# A minibinder against the edge of a guanylate cyclase sheet

The binder covered an exposed β-strand and the neighboring, largely nonpolar helical surface of its target, a bacterial guanylate cyclase domain-containing protein. The 66-residue minibinder paired its own strand with that edge and laid its helices alongside.

Target sequence: MERKLSTILASDVVGFSKMMAANEEYTLRDLSRRRQVIDGVVAEHDGKIFGSAGDSIIAEFASPVNAARCAVEMQSRMASLNEDVPEELRMLFRVGINLRDVMVTEDNLFGDAVNIAARLEAAAQPEGICVSHRDQARNRELQQVLESIEST

Starting binder: QEFVFSFNLQDIMKAPNPSEAVQDLRPFFEILYQMARTEEEQEQAAELLKALIKLAYEIRKRKRKQ

In silico complex, binder last:
Amino acid sequence: MERKLSTILASDVVGFSKMMAANEEYTLRDLSRRRQVIDGVVAEHDGKIFGSAGDSIIAEFASPVNAARCAVEMQSRMASLNEDVPEELRMLFRVGINLRDVMVTEDNLFGDAVNIAARLEAAAQPEGICVSHRDQARNRELQQVLESIEST
Amino acid sequence: QEFVFSFNLQDIMKAPNPSEAVQDLRPFFEILYQMARTEEEQEQAAELLKALIKLAYEIRKRKRKQ
């Protein structure tokens, strides 16, 4: 298998086992409905879901920027769906993204990248996004963009 | 060196003004900008930051009307 650069996004539902214990049928139907939205958002950002078990979602992106855009869109769409849901029934997702520029091959561990994303997911707050990064080199364009946004 | 950054939309909505929201999101944007591989991806990262700031501002405006 050829080398490729991949970004891994992992997501799950806060307290899913407790929700299943309280009302399995409702929880599974709600999860299914929300998954239709999430799967669409992943596809819209050129992601591919390669792992999905219960409430857990693992998706691969060639673009780390698209993975981050996807994570933000997912959380925004879930927040919108929750507006009309009583607080005790709200389904809250956590998202972890390994944003590091990682070259992977069949001999490299996809599992390592997935494990890192899963650890970031576990550390995320409810409705949160947790990402990893490396030290950033100084970038004049970045500073100019930030200053432009602040002035509006 | 590697760092971990975490945020959620509720925290962004608490920023008192756009400048504070930009500062709260700066580490996230810096990561995305560094990871961008093309000029198009750099533009997408900037547009995401602008969209998040706009969202926070609009939500604050609605709460003040209530």

All structures and binding effects described here were computed, and none was checked by experiment. In each round, a script made swaps in the current lead, the best binder up to then.

## The strand and the helical face

Round 1 put threonine in place of Phe7 and tryptophan in place of Phe28. Predicted binding was far weaker. Phe7 had rested against target Ile129, and Phe28 against target Ala68, Val72 and Val131. The variant could not be placed reliably; lost nonpolar surface at position 7 or crowding at 28 might have been responsible.

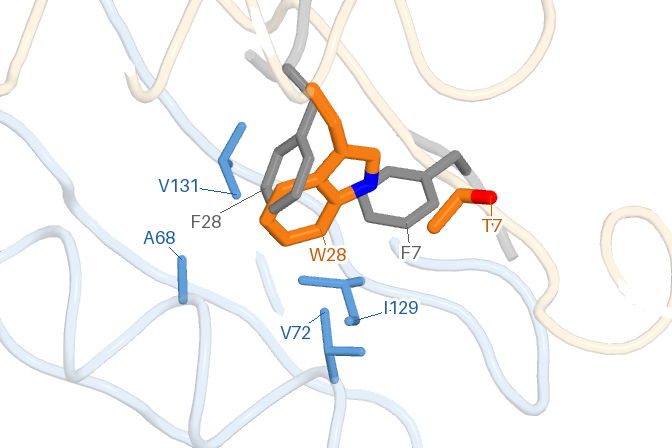
Threonine in place of Phe7 and tryptophan in place of Phe28, with old side chains gray, new ones orange, and target Ala68, Val72, Ile129 and Val131 blue. Here and below, any dashes link polar atoms that lie close in one sampled model; the description keeps to bonds found in a majority of the models.

Round 2, with valine in place of Phe7 and glutamine in place of Glu41, was disfavored by the calculation. Glu41 had hydrogen-bonded to target Ser63. Valine suits strands but reaches less far than phenylalanine, while glutamine lacks glutamate's charge. No dependable complex emerged to show which mattered.

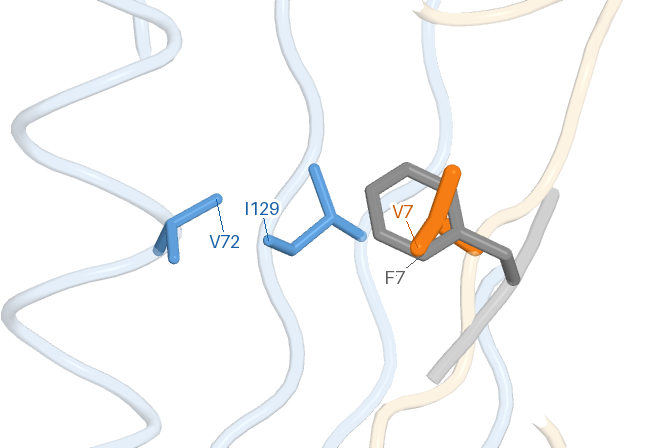
Valine in place of Phe7, beside target Val72 and Ile129.

Round 3 tried histidine in place of both Tyr33 and Leu48, and predicted binding fell sharply. Tyr33 had hydrogen-bonded to target Glu141, and Leu48 had lain against target Arg69 and Val72. The new arrangement was uncertain, though a polar ring plausibly fitted poorly in leucine's niche.

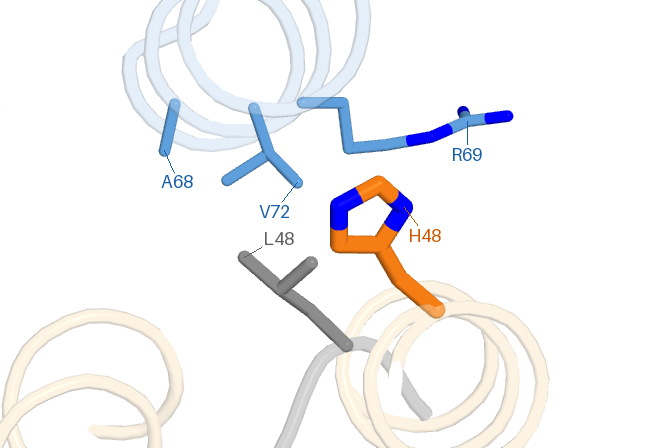
Histidine in place of Leu48, near target Ala68, Arg69 and Val72.

Round 4 introduced aspartate in place of Asn8 and tyrosine in place of Leu52. The calculation disfavored the pair. Asn8 had hydrogen-bonded to target Gln125, and Leu52 had touched target Val72. Added charge or bulk could have interfered, but the binder's position was unresolved.

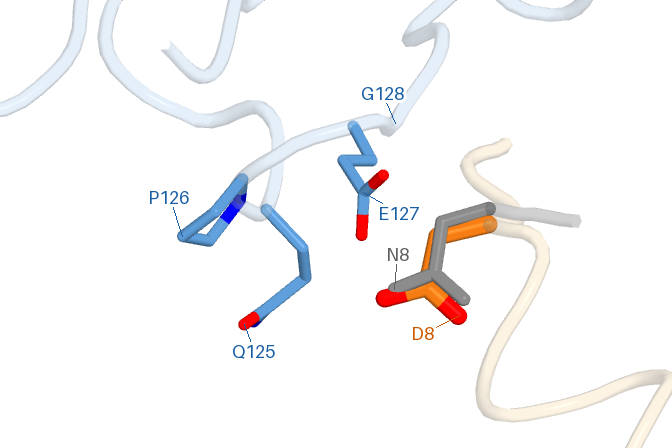
Aspartate in place of Asn8, by the target loop from Gln125 to Gly128.

In round 5, tyrosine in place of Phe7 and asparagine in place of Tyr33 weakened predicted binding. One swap brought a hydroxyl to the nonpolar contact with target Ile129; the other removed a ring from beside target Glu141 and Leu142. Without a trustworthy model, either remained suspect.

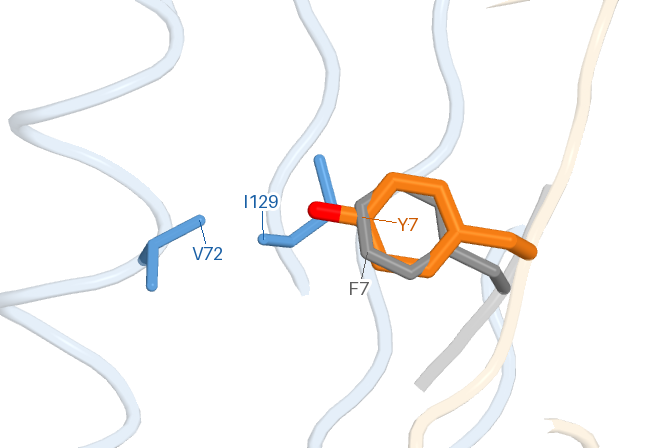
Tyrosine in place of Phe7, beside target Val72 and Ile129.

## The polar rim

Round 6 put glycine in place of Arg37, leaving predicted binding about the same. Arginine had touched target Leu5, hydrogen-bonded to the backbone of target Ala62 and formed a salt bridge with target Asp101. Glycine kept none of this, so the contacts did not explain the tolerance.

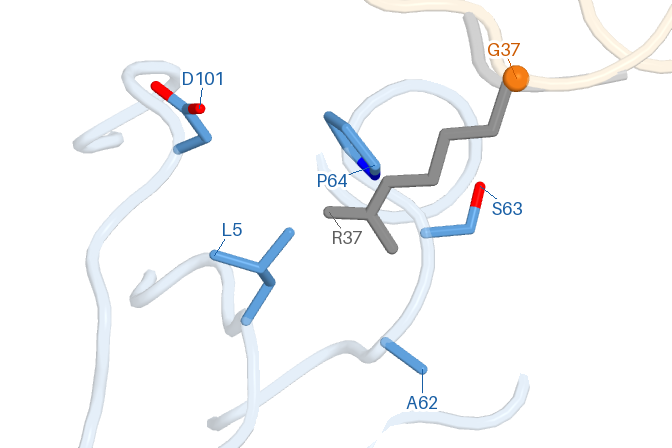
Glycine in place of Arg37, near target Leu5, Ala62 and Asp101.

Round 7 tested asparagine in place of Gln34. The calculation was essentially indifferent. The shorter amide traded contact with target Gln136 for a hydrogen bond to the backbone of target Ala137, while binder Ile31 left target Leu99, apparently an even exchange.

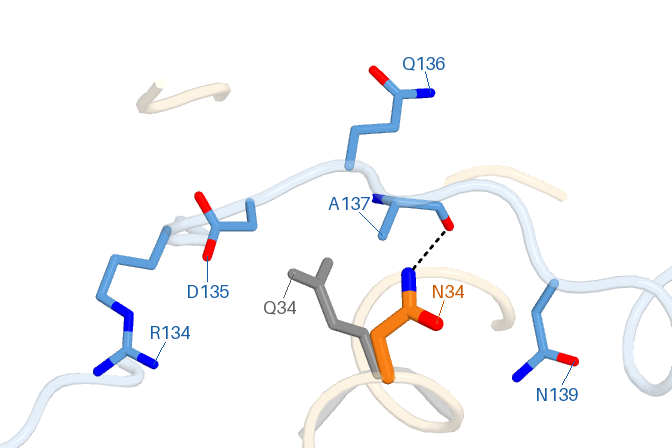
Asparagine in place of Gln34, by target Gln136 and Ala137.

With methionine in place of Glu2, round 8 also left predicted binding level. A salt bridge to target Arg100 disappeared, as did a backbone hydrogen bond between binder Gln1 and target Asp135. Methionine's contact with target Ser132 may have compensated. None of these neutral swaps was kept.

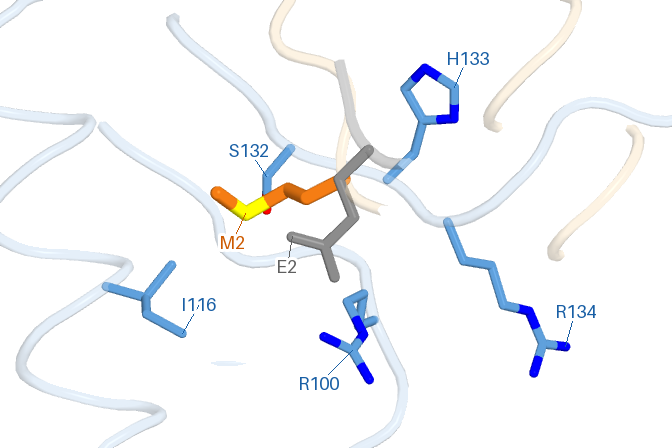
Methionine in place of Glu2, near target Arg100 and Ser132.

## Strand side chains and helix margins

Round 9 combined tyrosine in place of Phe3 with glutamine in place of Phe5. Predicted binding was weaker. Backbone pairing with target His133 and Val131 survived, but binder Ile31 and Leu32 lost touch with target Leu99. The more polar strand may have disturbed the packing of the adjacent helix.

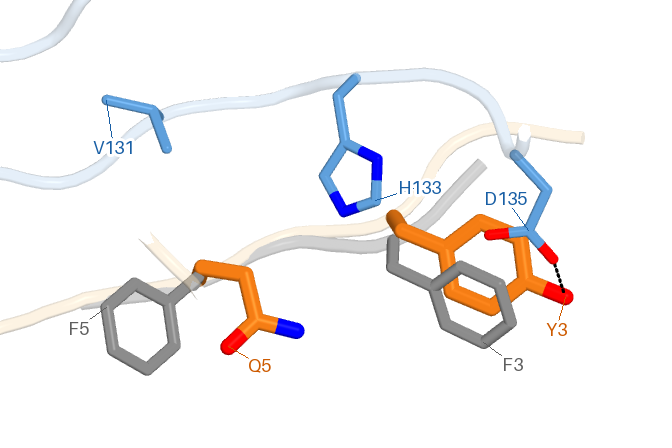
Tyrosine in place of Phe3 and glutamine in place of Phe5, with target Val131, His133 and Asp135.

Round 10 brought asparagine in place of Gln34 and isoleucine in place of Gln44, and was disfavored by the calculation. Asn34 stayed against target Gln136, while Ile44 settled against target Val65 and Arg69, which glutamine had only grazed. Since Asn34 alone had been neutral, isoleucine was the likelier cause despite its closer contact.

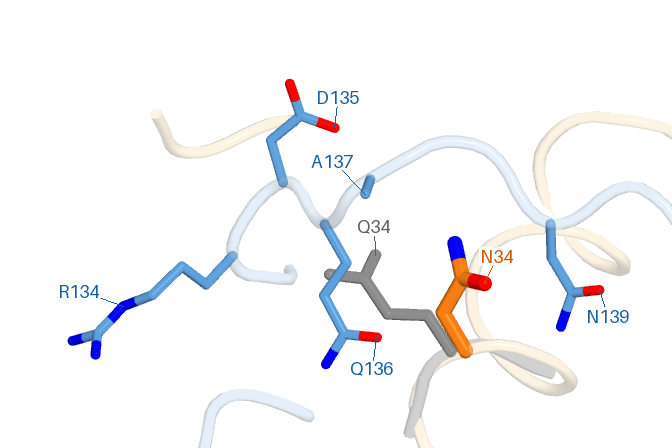
Asparagine in place of Gln34, with target Gln136, Ala137 and Asn139.

In round 11, leucine in place of Tyr33 made little difference to predicted binding. The hydrogen bond to target Glu141 vanished while contact with target Leu142 persisted, suggesting that a nonpolar side chain sufficed. The starting binder remained the current lead.

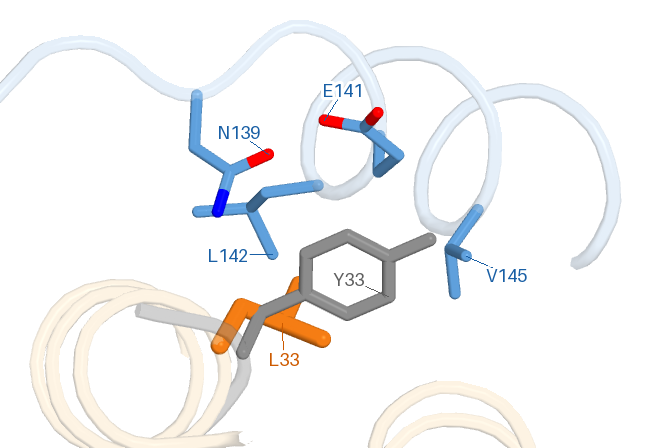
Leucine in place of Tyr33, beside target Glu141 and Leu142.

Round 12 placed arginine in place of both Phe3 and Met13. Predicted binding was stronger, and this became the current lead. Arg3 kept the backbone pairing with target His133 and also leaned against it; Arg13 brushed target Ser76 and Ala79, where methionine had made no lasting contact. Binder Phe7 reached target Val72 and binder Glu2 hydrogen-bonded to target Ser132, so the benefit may have been indirect. Neither swap could be credited alone.

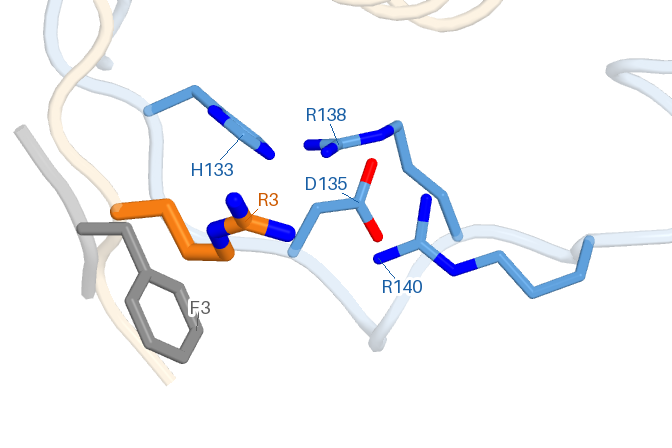
Arginine in place of Phe3, near target His133, Asp135 and Arg138.

## The loops and the paired strand

Round 13 tried glycine in place of Arg37 on this new background, where the calculation disfavored it. Contacts with target Leu5, Ala62 and Asp101 disappeared as in round 6, but so did the newly gained contacts of binder Glu2 and Phe7. Arginine's value apparently depended on the rest of the design.

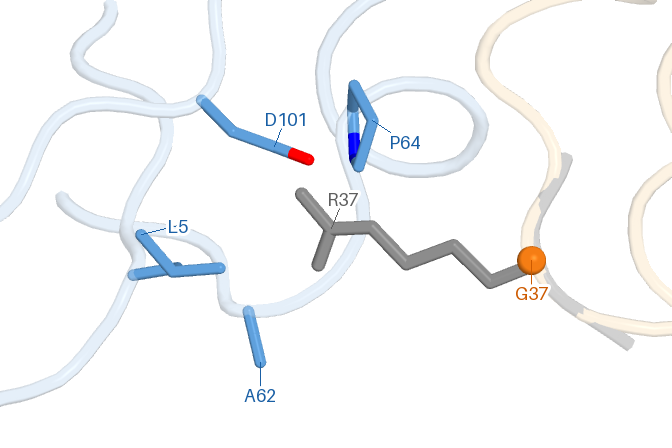
Glycine in place of Arg37, with target Leu5, Ala62, Pro64 and Asp101.

Round 14 used threonine in place of Arg3 and tryptophan in place of Leu32. Predicted binding was much weaker. Arg3 had paired with target His133, and Leu32 had sat against target Ala68. No reliable complex resulted; the large indole may have crowded the helical face, though threonine could also have contributed.

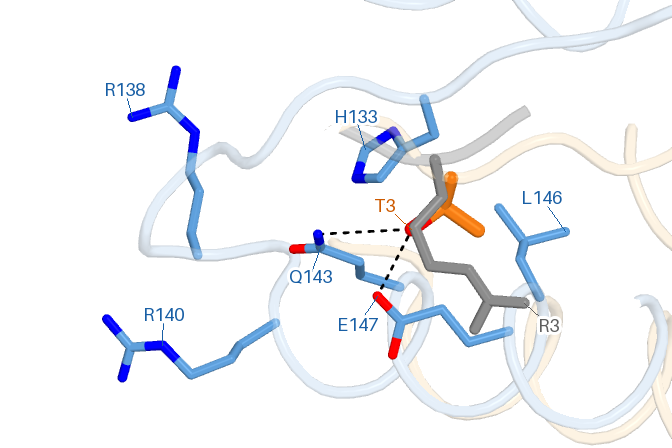
Threonine in place of Arg3, with target His133, Arg138 and Arg140.

Round 15, with arginine in place of Glu2 and aspartate in place of Asn8, was strongly disfavored by the calculation. The salt bridge from position 2 switched from target Arg100 to Asp101, and the binder shifted. Arg2 lay near target Arg134, a possible repulsion, while Asp8 lacked asparagine's hydrogen bond to the backbone of target Pro126.

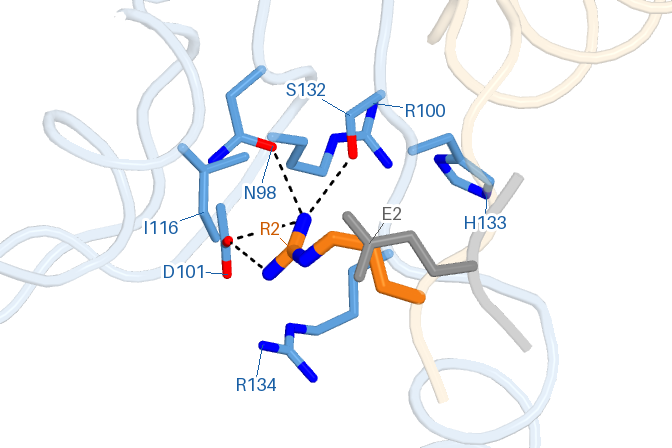
Arginine in place of Glu2, among target Arg100, Asp101, Ser132 and Arg134.

Round 16 put lysine in place of Val4 and aspartate in place of Glu30, and predicted binding weakened. Valine's nonpolar contact with target Leu120 gave way to lysine against target Ser132. Position 30 only skimmed target Leu142 before and after, making the strand swap the more plausible cause.

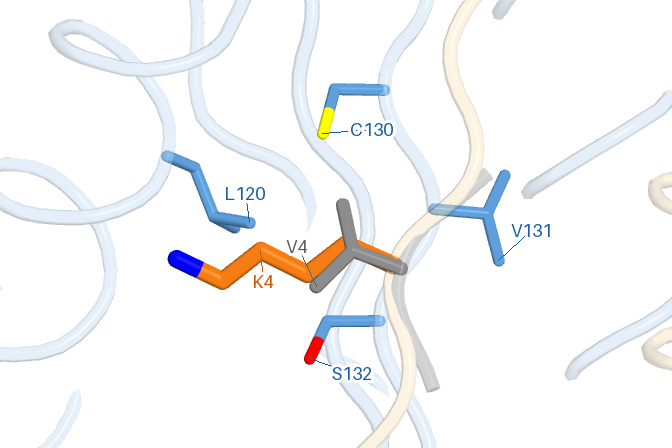
Lysine in place of Val4, near target Leu120 and Ser132.

Round 17 tested serine in place of Asn8. The calculation favored it, making it the current lead. Asparagine had hydrogen-bonded to the backbone of target Pro126; serine instead nestled against target Gln125, which gained a hydrogen bond from binder Asp11. The smaller side chain perhaps let the two loops fit together better.

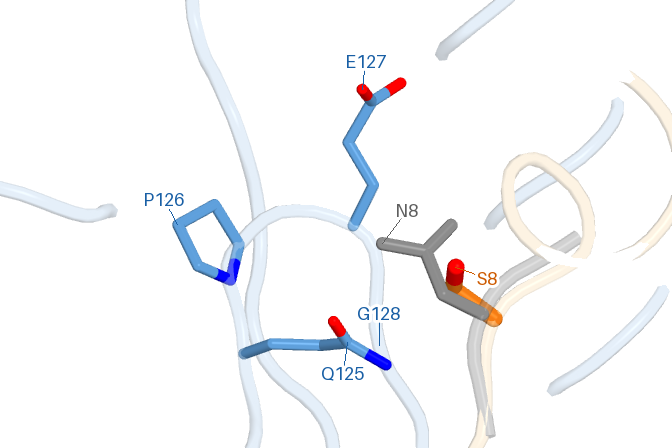
Serine in place of Asn8, by target Gln125, Pro126 and Glu127.

Round 18 put phenylalanine in place of Arg3 and alanine in place of Met35. Predicted binding strengthened, and both were kept. Position 3 retained its backbone pairing with target His133, while alanine touched target Pro64 without methionine's reach to His133. Binder Ser8 gained a hydrogen bond to the backbone of target Glu127, and binder Leu32 met target Val65. Reduced bulk may have helped the helix settle, but the swaps were not tested separately.

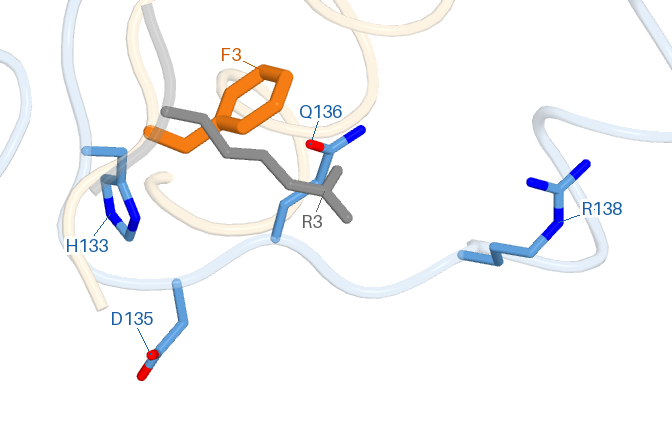
Phenylalanine in place of Arg3, near target His133 and Asp135.

## The whole interface

The round 18 design was the best overall, with far stronger predicted binding than the start and a confidently modeled interface. It carried serine in place of Asn8, arginine in place of Met13 and alanine in place of Met35.

Final binder: QEFVFSFSLQDIRKAPNPSEAVQDLRPFFEILYQAARTEEEQEQAAELLKALIKLAYEIRKRKRKQ

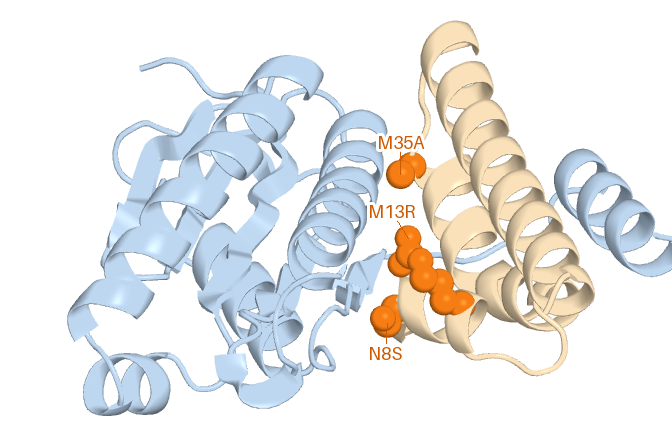
The final complex, with the target pale blue, the binder pale orange and the side chains that differ from the start as orange spheres.

The predictions favored a binder whose positions 3, 5 and 7 paired through the backbone with target His133, Val131 and Ile129. Position 3 accommodated phenylalanine or arginine, whereas every lead kept nonpolar Val4, Phe5 and Phe7. Alongside, binder Phe28, Leu32 and Leu48 covered the target helix around Ala68 and Val72. Designs that replaced Phe7, put tryptophan at 28 or 32, or made 4, 5 or 48 polar were disfavored, although each carried a second swap.

At the rim, the calculation preferred small, neutral serine at binder position 8, the only improvement isolated by a single swap. Arg13 and Ala35 were supported only in combination. Position 33 tolerated leucine and position 34 asparagine. Position 2 accepted glutamate or methionine, but arginine there together with aspartate at 8 was a combination to avoid. The predictions also favored keeping polar Gln44, and keeping Arg37 within reach of target Asp101.